# Side-chain replacements in a minibinder against holo-[acyl-carrier-protein] synthase

This site on holo-[acyl-carrier-protein] synthase poses a problem of mixed chemistry. A helix presents alanines and branched aliphatic side chains, while charged residues, serines and loop backbone lie nearby. A binder must cover the nonpolar surface without leaving the neighbouring polar groups buried and unpaired.

Target sequence: MIVGLGTDIVEIERIEQKVPQAGDHEALAKCRLAKRVLTESEMAIFVASSKPGRYLAKRFAAKEAAAKALGTGIGRGVSFQHIEISNDANGAPQVNFSGGAAERLALLSGVRGHLSIADEKHYATATVILES

Starting minibinder, 81 residues: DRVRRELLRELRRAIREARRVLREFGDAADPKDIRWFNLIARLAAKGALRDISDIRDVVQLIRRIVRRIRRRHRRRRRRRR

A model of the two together, with the target as the first chain:
Amino acid sequence: MIVGLGTDIVEIERIEQKVPQAGDHEALAKCRLAKRVLTESEMAIFVASSKPGRYLAKRFAAKEAAAKALGTGIGRGVSFQHIEISNDANGAPQVNFSGGAAERLALLSGVRGHLSIADEKHYATATVILES
Amino acid sequence: DRVRRELLRELRRAIREARRVLREFGDAADPKDIRWFNLIARLAAKGALRDISDIRDVVQLIRRIVRRIRRRHRRRRRRRR
């Protein structure tokens, strides 16, 4: 049973403007937007990334979509840090909830989320479905 | 699938080498590089690194960390002479 649905679209250049160049690991680690949006595990990948701006844009879109699916958006006890994007055994994106996001998911009687991410030259989009 | 498996083997080798270098020359290591290595090693142990481009990128970061440690160690040896 579907208990939530959210989508978001992000202009990649808007994110890239705030992100230091690939390979500048110290500057990437200090990126304010990345620190706000990414978990510690995601930050490690971002710092290593050959395309850090695109990585961050996809995570931003995915977490915004997840928060919309929870019915709150980012805020009201749901933060970016409560939403972690990983990959399953096949390399497909997977969403995981903790803290206030997990509490909100439980209020919806949700047990898991499903995530799809797509990107083109200029845009990244994400869709999240929550199921019971 | 074959490519991912090969990259994961390469990642394990890179992690093993980095651990050896840190045991031998860890006093030459930048603390920030140690933190990045430890986070990557933890992700690898959890099986969390599955995206081919992410695996490639973290392998290159580990190799760069190892090169920095070896280079800094060589400089310390030259100063003692």
């Amino acid at each position: 049973m579907i208990v939530g649905l959210g989508t978001d679209i992000v202009e990649i250049e808007r994110i890239e403007q705030k992100v230091p160049q690939a390979g500048d690991h110290e500057a990437l680690a200090k990126c304010r937007l990345a620190k706000r949006v990414l978990t510690e595990s995601e930050m490690a990948i971002f710092v290593a990334s050959s395309k850090p701006g695109r990585y961050l844009a996809k995570r931003f879109a995915a977490k915004e979509a997840a928060a919309k699916a929870l019915g709150t958006g980012i805020g009201r006890g749901v933060s970016f840090q409560h939403i972690e994007i990983s990959n399953d055994a096949n390399g497909a994106p997977q969403v995981n909830f903790s803290g206030g996001a997990a509490e909100r998911l439980a209020l919806l009687s949700g047990v898991r989320g499903h995530l799809s991410i797509a990107d083109e030259k200029h845009y990244a989009t994400a869709t999240v479905i929550l199921e019971s | 699938d074959r490519v991912r498996r090969e990259l994961l083997r390469e990642l394990r080798r890179a992690i093993r080498e980095a651990r050896r270098v840190l045991r031998e020359f860890g006093d030459a290591a930048d603390p920030k590089d140690i933190r990045w290595f430890n986070l990557i090693a933890r992700l690898a142990a959890k099986g969390a690194l599955r995206d081919i481009s992410d695996i490639r990128d973290v392998v290159q970061l580990i190799r760069r960390i190892v090169r920095r440690i070896r280079r800094r160690h060589r400089r310390r040896r030259r100063r003692r002479r």

The structures, and the effect of each replacement, are inferred by computational prediction rather than measured. Each mutant is made from, and compared with, the best design so far, called the incumbent.

## The faces of binder helices 2 and 3

Prediction places the Asp57Gly/Arg68Ser mutant far below the starting design. On binder helix 3, Asp57 lies against target Ala48, Ser49 and Ser50 and hydrogen-bonds to the side chain and backbone of Ser50, whereas Arg68 only grazes target His25. The mutant has no reliable pose. Glycine would forfeit those bonds and may loosen the helix, but neither replacement is tested alone.

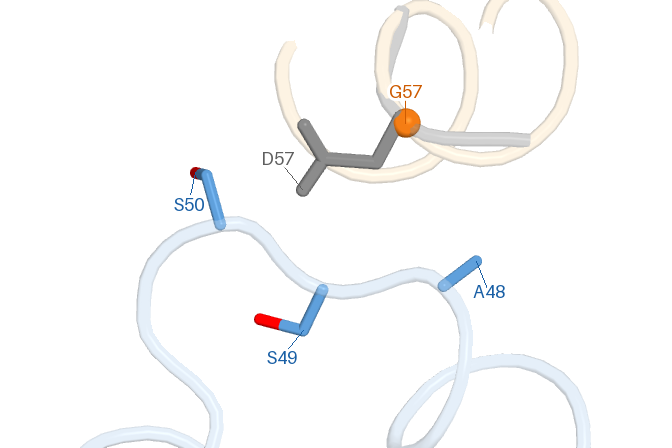
Asp57Gly is overlaid on the earlier pose, with the old side chain gray, the new residue orange, and target Ala48, Ser49 and Ser50 blue. These views use one predicted model apiece and draw its polar contacts as dashes; a bond that most other predictions lack is treated as absent in the text.

The Trp36His mutant shows a large loss in predicted affinity. The indole of Trp36, on helix 2, spans target Ala29, Met43, Ala44 and Val47. Histidine is smaller and more polar, so lost nonpolar coverage is a plausible cause in this background, although the mutant cannot be placed with confidence.

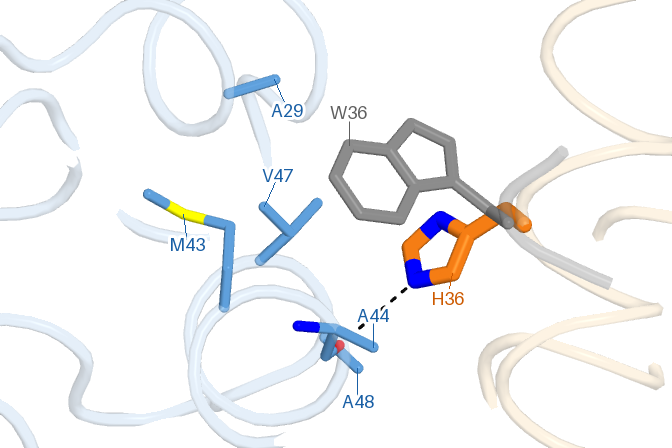
Trp36His is shown with target Ala29, Met43, Ala44, Val47 and Ala48.

## The binder loop and the target strand

Swapping in Ala48Arg is expected to make a stronger binder. Binder Ala48, in the loop between helices 2 and 3, makes no lasting contact, whereas arginine reaches target Glu84 and forms a salt bridge. The added charge pair probably explains the gain, and this mutant becomes the incumbent.

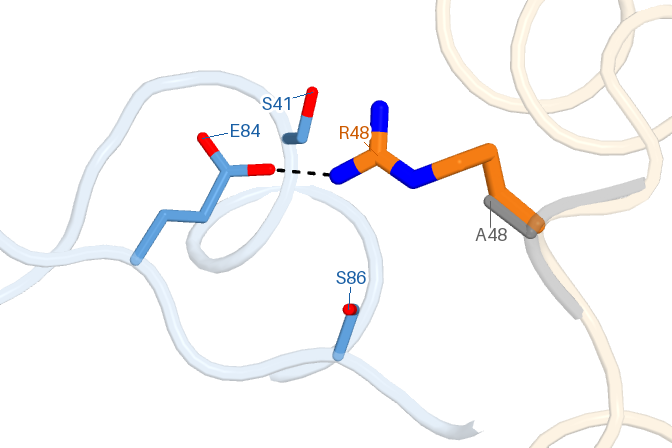
Ala48Arg is shown with target Ser41, Glu84 and Ser86.

## The central target helix

Carrying Ile40Phe, the binder is predicted to bind worse than the incumbent. Ile40 on helix 2 only brushes target Ala44, while phenylalanine rests on target Ala44 and Ala48. Binder Trp36, however, loses contact with target Met43, suggesting that the ring fits at its neighbour's expense.

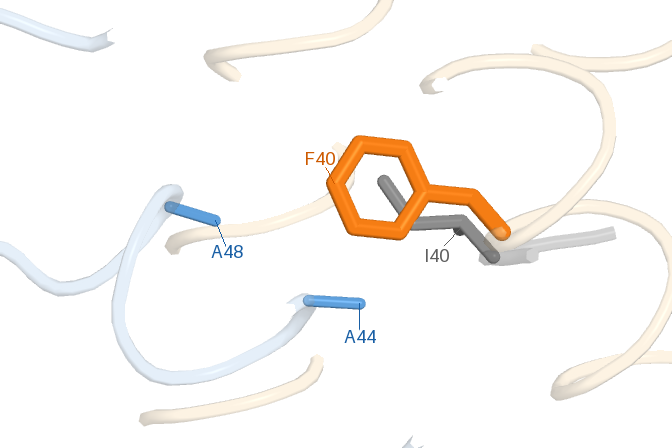
Ile40Phe is shown with target Ala44 and Ala48.

Modelling puts Asp54Glu/Val58Leu, both on helix 3, far below the incumbent. Glu54 keeps the aspartate's contact with target Ile45 and adds a salt bridge to target Arg59, and Leu58 presses on target Ala48, which valine scarcely reaches. Elsewhere, binder Leu39, Arg48 and Leu49 lose their contacts with target Ala44, Glu84 and Ile45, respectively. One or both longer side chains may shift the binder out of register.

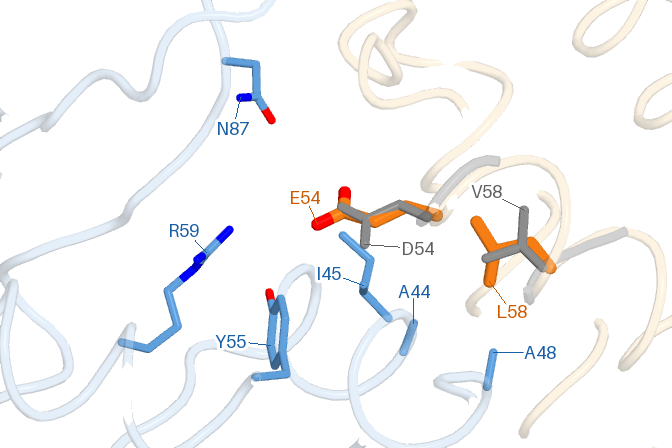
Asp54Glu and Val58Leu are shown with target Ala44, Ile45, Ala48, Tyr55, Arg59 and Asn87.

For Trp36Met, the computed result is a large loss in affinity. Methionine retains target Ala44 and Val47 but gives up Ala29 and Met43, and binder Leu39 also loses target Ala44. Hydrophobicity alone apparently cannot substitute for the broad indole in this design.

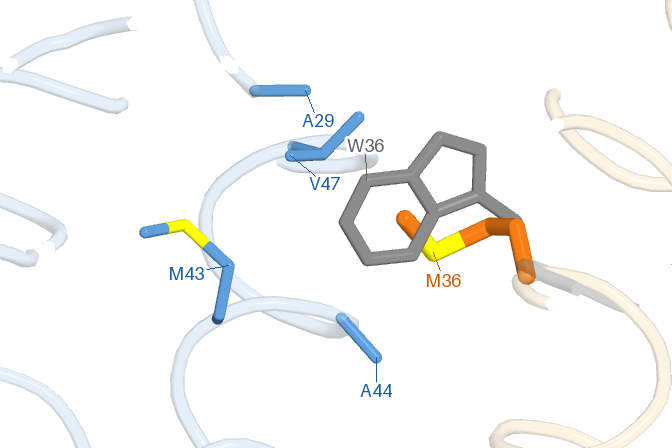
Trp36Met is shown with target Ala29, Met43, Ala44 and Val47.

Introducing Leu39Phe is predicted to leave a much weaker binder. Leu39 on helix 2 sits against target Glu40 and Ala44, and no dependable pose emerges for the mutant. A rigid aromatic ring may be too large for the space that leucine fills.

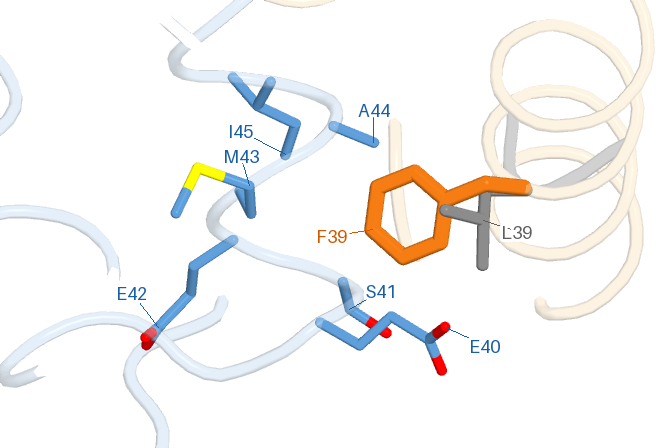
Leu39Phe is overlaid on the earlier pose beside target Glu40 through Ile45.

## The target loop around Asp88

With Arg50Phe, modelled binding is far worse than the incumbent's. Arg50 in the binder loop skims target Asn87, Asp88 and Ala89, while phenylalanine settles against Asp88 and Ala89. Closer packing does not help, perhaps because it sets a nonpolar ring beside a carboxylate and polar backbone.

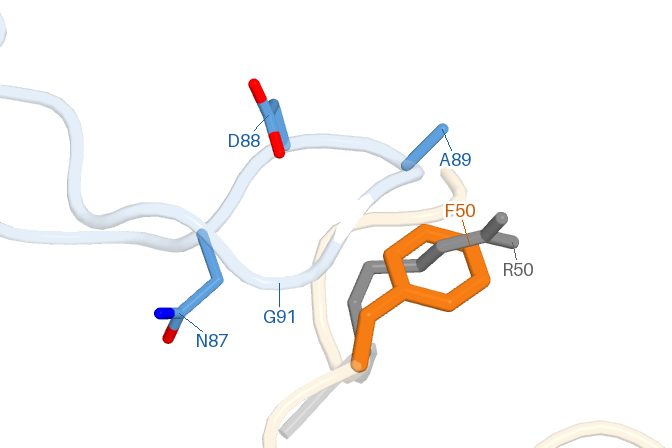
Arg50Phe is shown with target Asn87, Asp88, Ala89 and Gly91.

## The rim at target His25

Prediction ranks Arg64Lys about level with the incumbent, which is retained. Arg64 on helix 3 lies against target His25, and lysine makes only a glancing contact there. That packing therefore seems to contribute little.

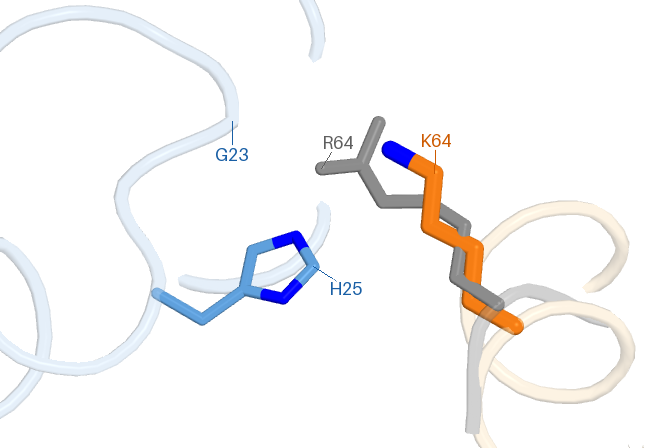
Arg64Lys is shown with target Gly23 and His25.

The Arg4Met/Arg64His mutant shows essentially no change in predicted affinity and is not carried forward. Arg4 on helix 1 lightly touches target Ala89, Asn90 and Gly91, whereas methionine has no steady partner. His64 packs against target His25 as arginine does. Both positions appear tolerant, although opposing effects could cancel.

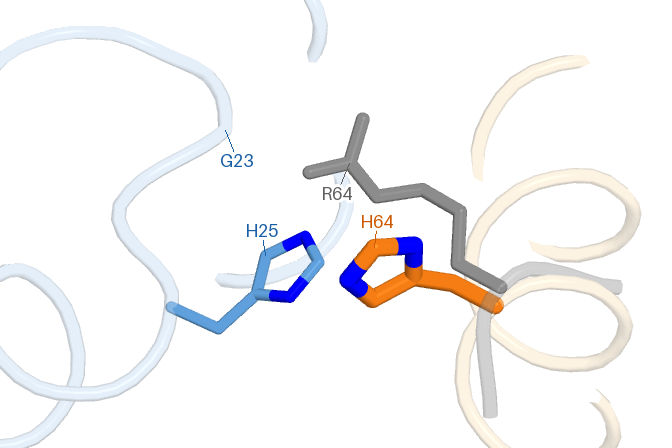
Arg64His is shown with target Gly23 and His25.

Swapping in Leu61Tyr is expected to strengthen binding. On helix 3, tyrosine meets target His25 and Ala48, as leucine does. Elsewhere, binder Arg35 gains a salt bridge to target Glu40, and binder Asp57 loses contact with target Ala48. The ring may suit the histidine better, but the contacts do not single out a cause. Tyr61 joins Arg48 in the incumbent.

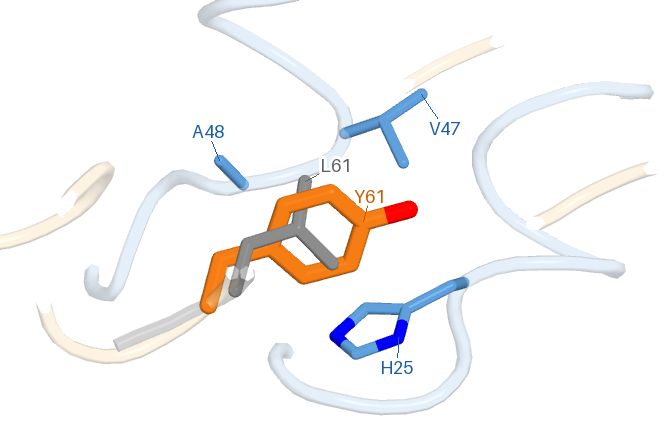
Leu61Tyr is shown with target His25, Val47 and Ala48.

## The binder loop and its flanking helices

Carrying Arg50Lys, the binder is predicted to bind far worse than the incumbent. Arg50 only grazes target Asn87, Asp88, Ala89 and Gly91, yet the lysine mutant has no trustworthy pose. Positive charge alone seems insufficient, and such light contacts do not explain the size of the loss.

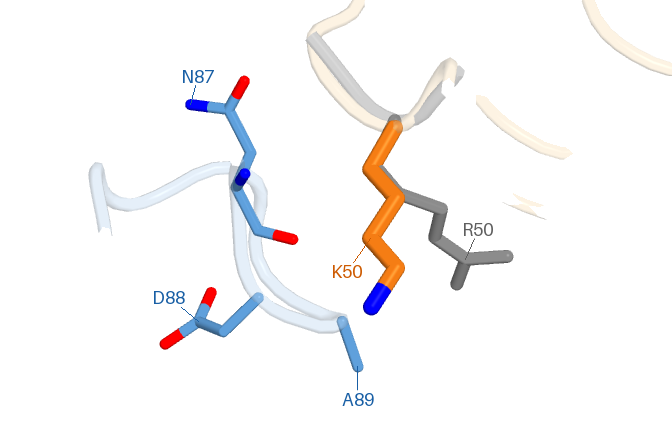
Arg50Lys is overlaid on the earlier pose beside target Asn87, Asp88 and Ala89.

Modelling places Val58Ala far below the incumbent. Val58 just reaches target Ala48, and alanine keeps no steady contact. Since so little interface is removed, valine may matter chiefly in supporting the binder's own helix packing.

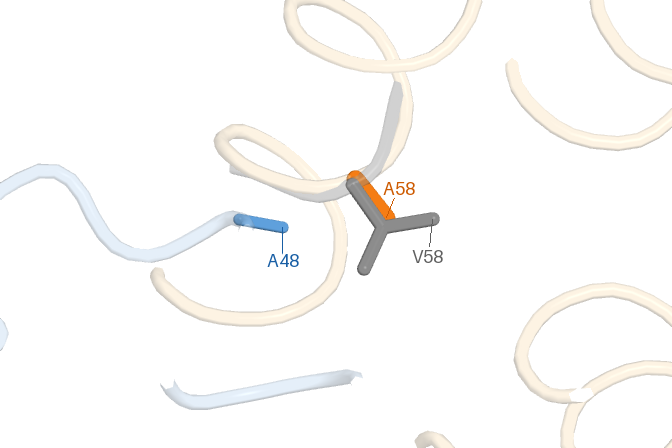
Val58Ala is shown with target Ala48.

The Leu39Tyr/Ile40Arg mutant gives a large loss in computed affinity. It replaces the leucine on target Glu40 and Ala44 and the isoleucine at the edge of Ala44, and its binding mode is unresolved. Crowding at position 39 would agree with Leu39Phe, but a charge at position 40 beside nonpolar surface could also contribute.

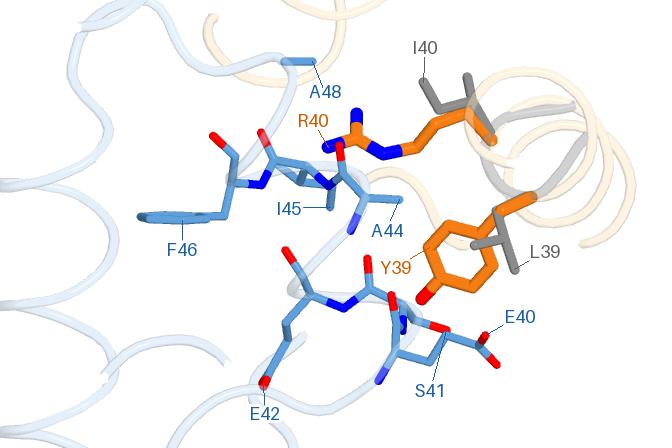
Leu39Tyr and Ile40Arg are overlaid on the earlier pose near target Glu40, Ser41, Ala44, Ile45 and Ala48.

Introducing Leu43Tyr is expected to leave a weaker binder. On helix 2, tyrosine preserves leucine's packing against target Ser41 and Ile45, reaches Ser86 and hydrogen-bonds to the Ile85 backbone. Binder Ile40 also closes onto target Ala44. These added contacts do not explain the loss, which may reflect the cost of accommodating the ring.

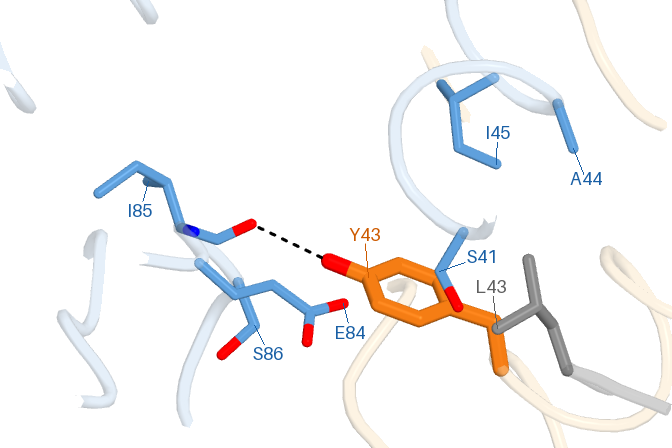
Leu43Tyr is shown with target Ser41, Ala44, Ile45, Glu84, Ile85 and Ser86.

With Trp36His/Arg50Asn, the binder is predicted to bind better than the incumbent, and both replacements are kept. His36 holds target Ala44 and Val47 but relinquishes Ala29 and Met43. Where arginine only skims the target loop, Asn50 hydrogen-bonds to the backbone of Asn87 and Asp88 and rests against Asp88 and Ala89. Binder Ile40 and Tyr61 gain packing on target Ala44 and Val47, respectively.

A short amide is well suited to pairing with backbone, and this anchor may reduce the need for the indole. Trp36His alone fares far worse in the starting design, but that design lacks Arg48 and Tyr61, and Arg50Asn is never tested alone. The gain can therefore be assigned only to the pair.

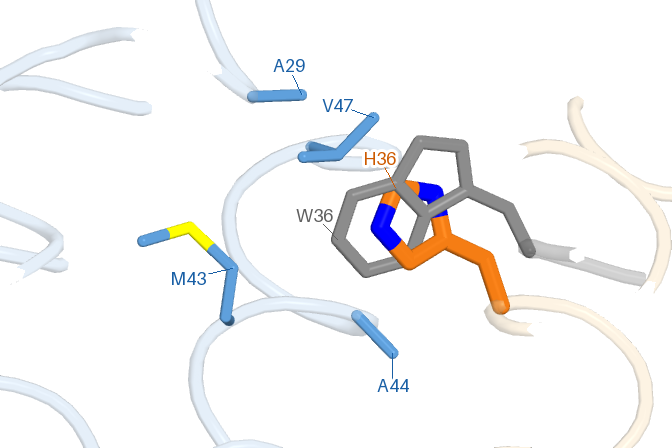
Trp36His is shown with target Ala29, Met43, Ala44 and Val47.

## The whole interface

The best design overall carries Trp36His, Ala48Arg, Arg50Asn and Leu61Tyr. It is predicted to bind far better than the starting design, with a confidently modelled interface.

Final sequence: DRVRRELLRELRRAIREARRVLREFGDAADPKDIRHFNLIARLAAKGRLNDISDIRDVVQYIRRIVRRIRRRHRRRRRRRR

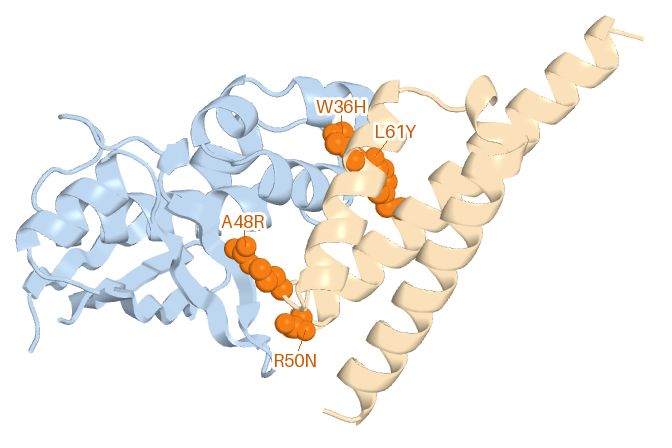
The final complex is shown with the target pale blue, the binder pale orange and the side chains that differ from the start as orange spheres.

The predictions favor medium-sized aliphatic side chains along the central target helix: binder Leu39 and Ile40 at target Ala44, Leu43 and Leu49 at target Ile45, and Val58 near target Ala48. Rings suit the flanks, with binder Tyr61 on target His25, Val47 and Ala48, and position 36 on Ala44 and Val47. That position takes tryptophan or, alongside Asn50 in the final background, histidine.

At the polar edges, the favored residues are short hydrogen-bonding ones, with binder Asn50 at the backbone of target Asn87 and Asp88, and binder Asp57 at target Ser50. Arginine is preferred to alanine at binder position 48, although in the final complex it lies against target Ser86 rather than pairing with Glu84. Position 64 appears permissive.

The predictions disfavor aromatic bulk at binder positions 39, 40 and 43, methionine at 36, phenylalanine or lysine at 50, alanine at 58, and the joint lengthening of 54 and 58. On this surface, they tend to favor preserving the existing fit along the helix over adding contacts with larger side chains at its centre.